# Nanobody mutations against a hemerythrin-like domain-containing protein

The target was a hemerythrin-like domain-containing protein from the Bacteroidota/Chlorobiota group.

Target sequence: MKHFNWKKIYDTGIVEIDKQHRHLFEIANAFYDELFSETSVPDNKKIFKILENLKDFSEFHCKYEKKIYPSEIVQQFFNIENMLVERIEELKDLYKSNNIIVLYGFAEFLRKWLLKHILILNAKDFKELLKKETFSLSCN

Starting nanobody, numbered sequentially along the chain: QVQLVESGGGLVRTGGSLRLSCAASGSVFTFNSVKWYRQAPGLQREWIATISFSGSTSYASSVEGRFTGSRENEETVYLYLNNLEPEDTAVYYCEVWVVSSARSYWGQGTQVTVSS

The two are predicted to dock like this:
Amino acid sequence: MKHFNWKKIYDTGIVEIDKQHRHLFEIANAFYDELFSETSVPDNKKIFKILENLKDFSEFHCKYEKKIYPSEIVQQFFNIENMLVERIEELKDLYKSNNIIVLYGFAEFLRKWLLKHILILNAKDFKELLKKETFSLSCN
Amino acid sequence: QVQLVESGGGLVRTGGSLRLSCAASGSVFTFNSVKWYRQAPGLQREWIATISFSGSTSYASSVEGRFTGSRENEETVYLYLNNLEPEDTAVYYCEVWVVSSARSYWGQGTQVTVSS
């Protein structure tokens, strides 16, 4: 059973972005599968490898988005994507003491981060901003 | 099922060079990093290089400056071994950790022997 299921509404129509977003779902599912395994306790080595994977991939994905989207759009994501990398590094330090409660906190953060990132790119308002030469951002 | 096959090993003289290959049975390297390890007789397997899916590389201090990793495509990576020394004699392995299965896959290894 997958914790994060891809839905057609998540497709941006940019093939490489959609591939990368699907891979973010794979990483998130791997983290959730390990954390919420019905048959075993979380394996620290697996958790750290998944977190390293997530950090490395999110940095790659952010760089890719900076290349293909207008800078105004990238700035709307800036706060969100910086939070993910910083949160992962904070978690890796905190988890060294085997505090599983910090993993549950990160699981909720990751879910919110992932869905907010995906849904922002597909929001009607966001797509209309992409079409305009200049625009006023109401939620900054 | 992921299958990895290393190749390119052999016997070389001190100061020689080799190119090792790691070939996958599918496009497993698209978003997964590849690591190279080696194991000398009687010793534990040691990490020597990482080739990330984005193309960046990192190396153990024992090989930095002499070994270079590169990614050919989603199915093949290389490790260039330059200025080889007898201490580099080992079986060389590639490994990929696949996030969807949360597990590592290993090749069978390729022997590198450096004669003085």

All structures and outcomes here were computed by modelling each complex and comparing the predicted interfaces, and none was measured.

## The binder's loops against the target helices

Trial 1 changed the binder's V to P at position 99 and S to G at position 104, both in CDR3, and the modelled interface deteriorated. V99 had rested against target I27, and proline kept that contact while also reaching H23 and E26. S104 had only grazed target K49, and glycine made no lasting contact. The wider reach of P99 does not explain a loss, though both proline and glycine may have altered the loop's preferred shape.

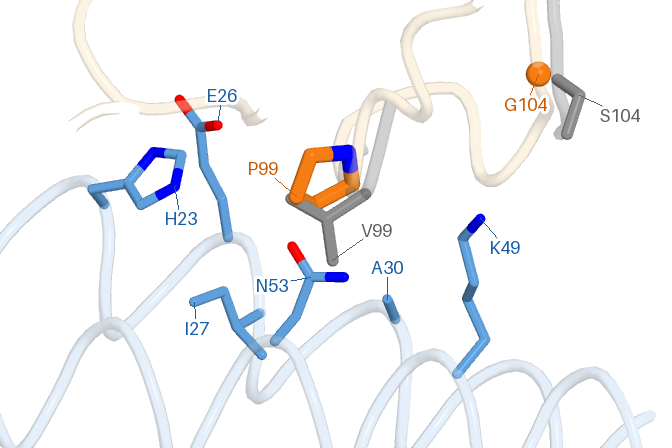
Binder mutations V to P at position 99 and S to G at position 104 near target H23, E26, I27 and K49, with old side chains gray, new ones orange and target residues blue. Throughout, dashed lines are the polar contacts of just the one model drawn; a bond that most other predictions lack is treated as absent in the text.

Trial 2 returned to the starting design with K to W at position 35 in CDR1 and F to Y at position 53 in CDR2, a pair predicted to be harmful. K35 had no stable partner, whereas tryptophan lay against target K49 and E52. F53 had touched target D56, F57 and F60, but tyrosine kept only F60. Binder Y37 gained a hydrogen bond to target K49, while binder F31 lost target Q20. The bulky indole may have been a poor match for its charged neighbours.

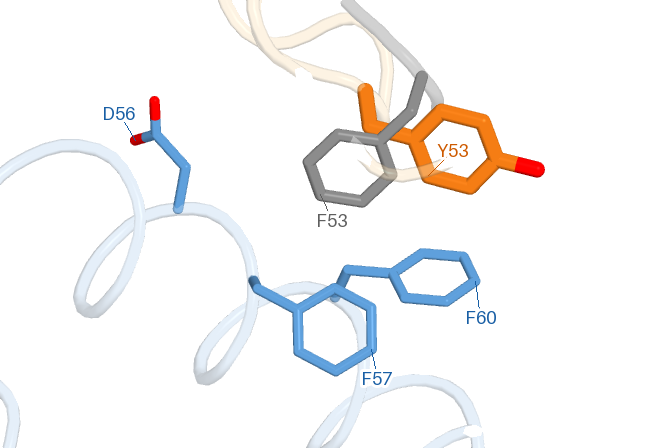
The binder's F to Y at position 53, beside target D56, F57 and F60.

In trial 3, F to G at position 31 in CDR1 and S to R at position 104 gave a large predicted loss. F31 had lain against target Q20, H23, F57 and F60, a largely aromatic patch well suited to a phenyl ring. The variant could not be placed reliably on the target, so its contacts are unknown. Removing the ring and bringing a positive charge near target K49 were both plausible causes.

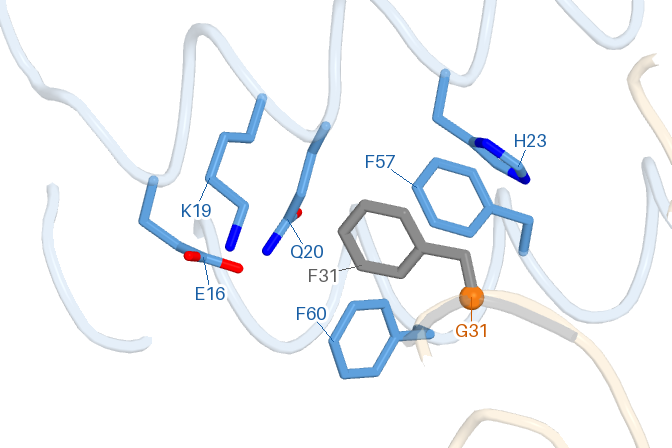
F to G at binder position 31, overlaid on the earlier design's pose, with target Q20, H23, F57 and F60.

Trial 4 combined W to Y at position 97 in CDR3 with V to T at position 99, and the result was expected to be a much weaker binder. W97 had covered target K49, I50 and N53, and V99 had met I27. No dependable binding mode emerged for the variant. Both mutations put a hydroxyl near a target isoleucine, which may have been unfavorable on these nonpolar spots.

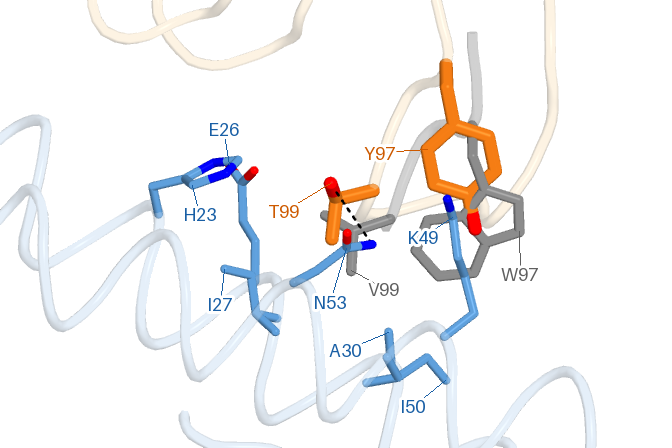
W to Y at binder position 97 and V to T at position 99, near target I27, K49, I50 and N53.

Trial 5 paired F to M at position 31 with V to L at position 99 and was predicted to be strongly deleterious. The binder's placement was uncertain, leaving no way to tell whether the new side chains took over the contacts of F31 with the target's aromatic patch and of V99 with target I27. Both replacements were hydrophobic, which suggests that shape mattered as well at one or both sites.

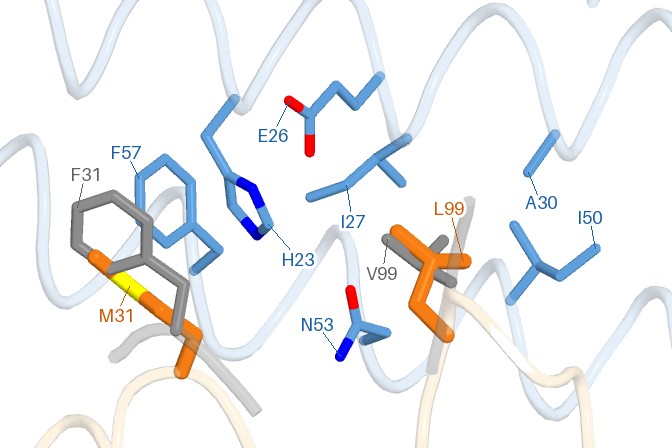
F to M at binder position 31 and V to L at position 99, with target H23, I27 and F57.

## Around target K49, E52 and D56

Trial 6 introduced S to P at position 33 in CDR1 and W to F at position 97, and the modelled interface improved. S33 had made no lasting contact, but proline sat against target N53 and D56. The smaller ring at position 97 kept target K49 and I50 and traded N53 for K46. Binder K35 now formed a salt bridge with target E52. The backbones of binder F53 and S54 hydrogen-bonded to target D56, although F53 no longer packed against D56 or F57.

Proline may have steadied CDR1, and the smaller ring may have let the binder settle differently, but their contributions could not be separated. Both mutations were carried forward in the best design so far.

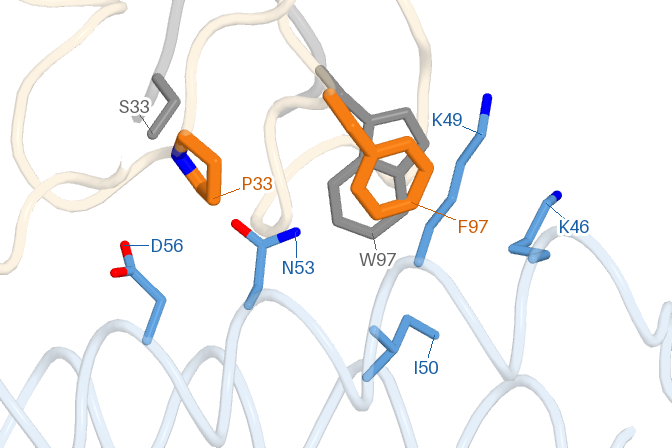
S to P at binder position 33 and W to F at position 97, with target K46, K49, I50, N53 and D56.

Trial 7 tested N to L at position 32 and P to H at position 33, which led to a predicted loss. N32 had brushed target N53, and leucine found no steady partner. Histidine only skimmed target D56, where proline had fitted against both N53 and D56. Binder V99 and S100 gained contact with target E26, but binder F31 lost target F60 and binder F97 lost target K46. The compact proline probably suited this spot better than histidine, though the leucine may also have contributed.

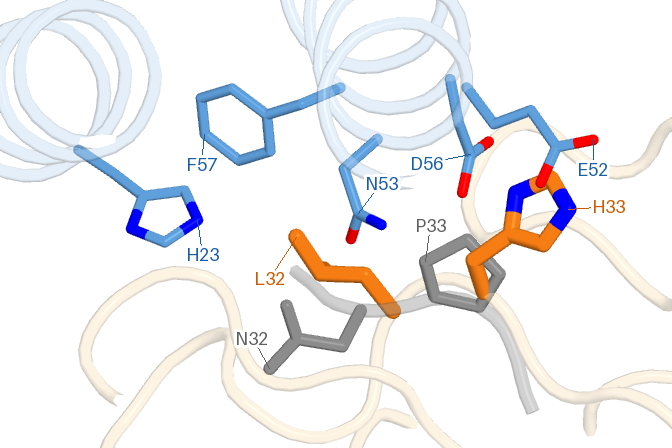
N to L at binder position 32 and P to H at position 33, near target N53 and D56.

With T to Q at position 50 in CDR2 and E to L at position 95 in CDR3, trial 8 made the modelled interface deteriorate sharply. T50 had lightly touched target E52, and E95 had formed a salt bridge with target K49. Neither replacement held a contact. Binder K35 also lost its salt bridge to target E52. At target D56, binder P33 lost contact and binder F53 lost its backbone hydrogen bond, returning to packing on D56 and F57. Leucine cannot pair with a lysine's charge, so the loss of charge pairing was a likely contributor.

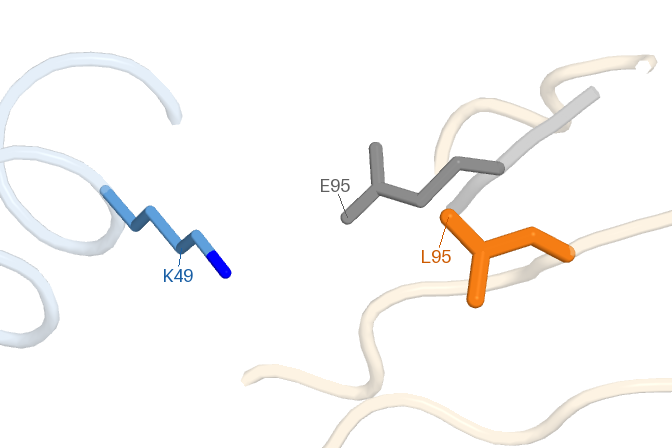
E to L at binder position 95, beside target K49.

Trial 9 made N to R at position 32 and F to Y at position 53, and the variant was expected to be a stronger binder. Where N32 had brushed only target N53, the longer arginine made glancing contact with H23, E26, N53 and D56. Y53 did what F53 had done, lying against target F60 and hydrogen-bonding to D56 through its backbone. Binder S100 gained a hydrogen bond to target E26, and binder V99 reached E26 and N53. Binder S54 gave up its hydrogen bonds to target D56 and its contact with E59.

A positive charge near the acidic E26 and D56 may have helped. Tyrosine had also been part of the predicted loss in trial 2, so its own effect was unclear. This variant became the best design so far, and both mutations were kept.

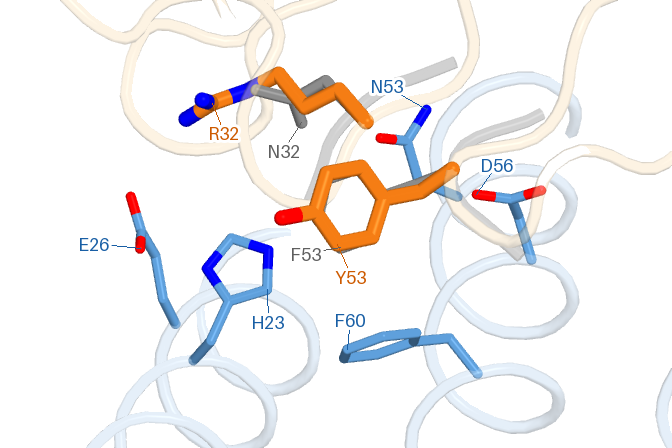
N to R at binder position 32 and F to Y at position 53, with target H23, E26, N53, D56 and F60.

## The aromatic side chains and their neighbours

Trial 10 changed F to T at position 31 and S to R at position 54, a combination predicted to be very harmful. F31 had spanned target K19, Q20, H23, F57 and F60, and S54 had also rested on F60. The variant had no trustworthy position on the target. Threonine offers less nonpolar surface than phenylalanine, and arginine may have been too large for the place that serine had occupied.

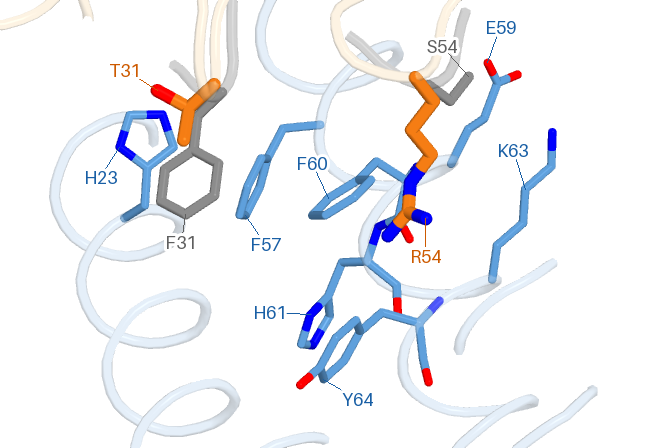
F to T at binder position 31 and S to R at position 54, overlaid on the earlier design's pose, with target H23, F57, E59, F60 and K63.

In trial 11, S to N at position 52 in CDR2 and F to Y at position 97 were together predicted to be deleterious. Asparagine lost the light touch that serine had made on target D56. Tyrosine stayed on target K49 but left I50, consistent with a hydroxyl being unwelcome near that nonpolar residue. Binder R32 gained a salt bridge with target E26, and binder Y53 reached target F57 and exchanged its backbone hydrogen bond to D56 for one to that residue's own backbone. Against this, the salt bridge from binder K35 to target E52 and the contact of binder P33 with target D56 both disappeared.

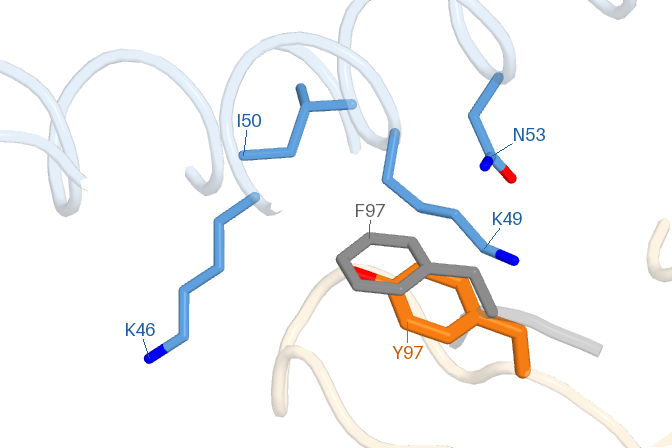
F to Y at binder position 97, with target K46, K49, I50 and N53.

Trial 12 combined F to L at position 31 with S to F at position 100 in CDR3, and a large predicted loss followed. The model could not settle on how this variant bound. Leucine lacked the flat ring that F31 had laid on the target's aromatic patch, and phenylalanine could not make the hydrogen bond that S100 had made to target E26. Either change could have been responsible.

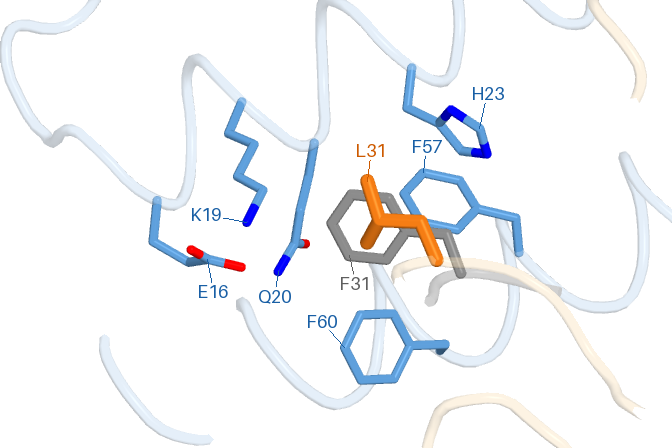
F to L at binder position 31, with target K19, Q20, H23, F57 and F60.

Trial 13 brought together F to G at position 31 and Y to F at position 53, and the design was expected to be a weaker binder. Glycine replaced the ring's broad packing with a backbone hydrogen bond to target H23. F53 kept the contacts of Y53 with target D56 and F60 and added F57. Binder S54 regained its hydrogen bonds to target D56, while binder S100 lost its bond to target E26. Unlike in trial 3, the complex could be placed with glycine at position 31, so the ring was not essential for docking in this design.

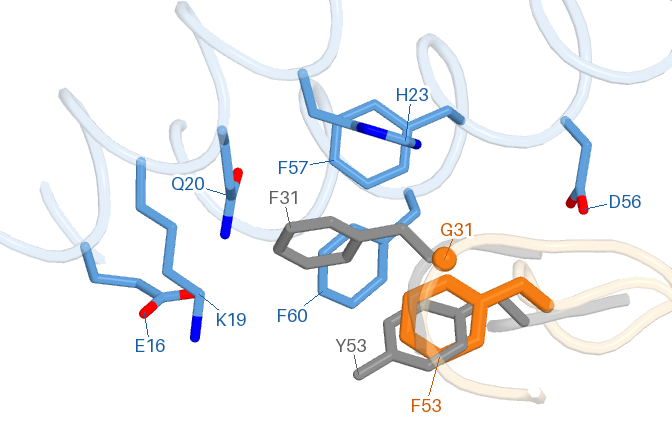
F to G at binder position 31 and Y to F at position 53, with target H23, D56, F57 and F60.

Trial 14 restored two starting residues through Y to F at position 53 and F to W at position 97, and the modelled interface deteriorated greatly. Position 53 kept its contacts with target D56 and F60, while tryptophan held target K49 and I50 and added N53. However, binder V99 lost target N53, and binder S100 lost both its hydrogen bond and its packing with target E26. The larger ring may have displaced CDR3, but the same hydrogen bond had vanished in trial 13, which shared the mutation at position 53.

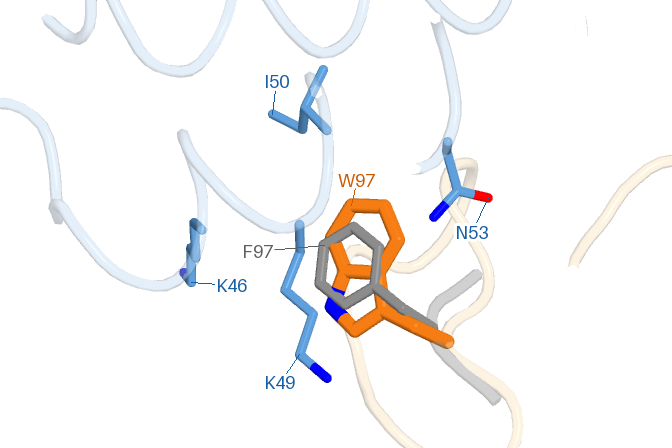
F to W at binder position 97, with target K46, K49, I50 and N53.

In trial 15, F to I at position 31 and Y to V at position 53 were predicted to be roughly neutral. Isoleucine covered less than phenylalanine, retaining only target H23 and F57. Valine kept the backbone hydrogen bond to target D56, which requires no particular side chain, and packed against D56 and F60. The salt bridge from binder E95 to target K49 and the hydrogen bond from binder S100 to target E26 were both lost, so the contacts do not explain why the prediction held level. The pair was not carried forward.

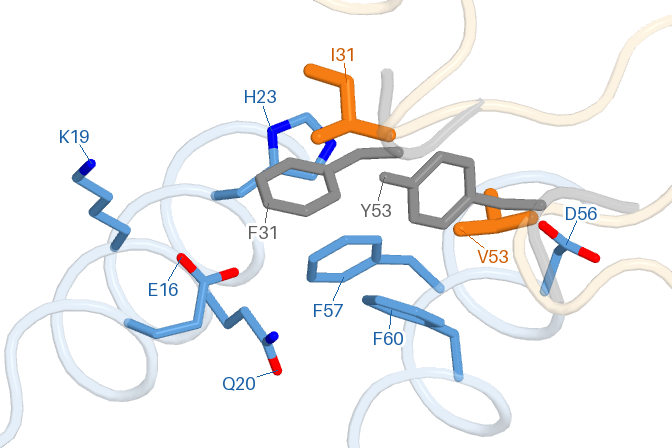
F to I at binder position 31 and Y to V at position 53, with target H23, D56, F57 and F60.

## The whole interface

The best design overall came from trial 9 and carried N to R at position 32, S to P at position 33, F to Y at position 53 and W to F at position 97. It was expected to be a much stronger binder than the starting nanobody, and its interface was modelled with confidence.

Final sequence: QVQLVESGGGLVRTGGSLRLSCAASGSVFTFRPVKWYRQAPGLQREWIATISYSGSTSYASSVEGRFTGSRENEETVYLYLNNLEPEDTAVYYCEVFVVSSARSYWGQGTQVTVSS

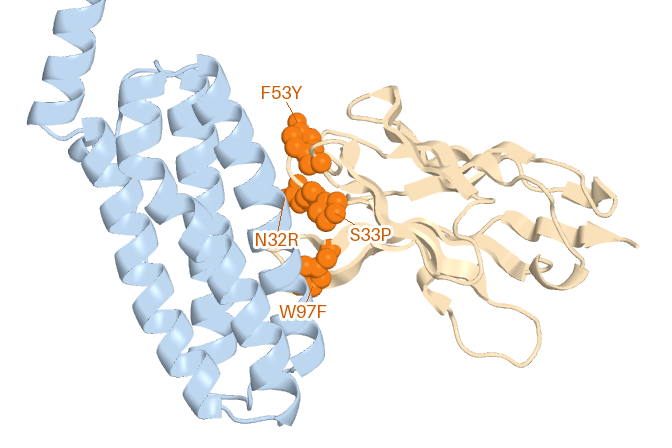
The final complex, with the target pale blue, the binder pale orange and the side chains that differ from the start shown as orange spheres.

Mutations were always tested in pairs, so preferences at single positions remain inferences. The predictions favored a hydrophobic side chain at binder position 31 against target H23, F57 and F60. Phenylalanine covered the most, and isoleucine was tolerated alongside valine at position 53. That position paired a backbone hydrogen bond to target D56 with packing on F60, which did not require an aromatic ring. Nearby, the favored design had a compact proline at position 33 against target D56 and arginine at position 32 near the target's acidic residues.

In CDR3, the predictions favored phenylalanine at position 97 against target K49 and I50, valine at position 99 against I27, and a small hydrogen-bonding serine at position 100 for E26. They also favored complementary charges, with binder K35 facing target E52 and binder E95 facing target K49, which binder S104 also hydrogen-bonded.

The changes to avoid, each seen only in pairs with predicted losses, included glycine, threonine, methionine or leucine at binder position 31, tyrosine or a return to tryptophan at position 97, and replacement of V99. The same held for nonpolar residues in place of K35 or E95 and for bulky side chains in place of S54, S100 or S104.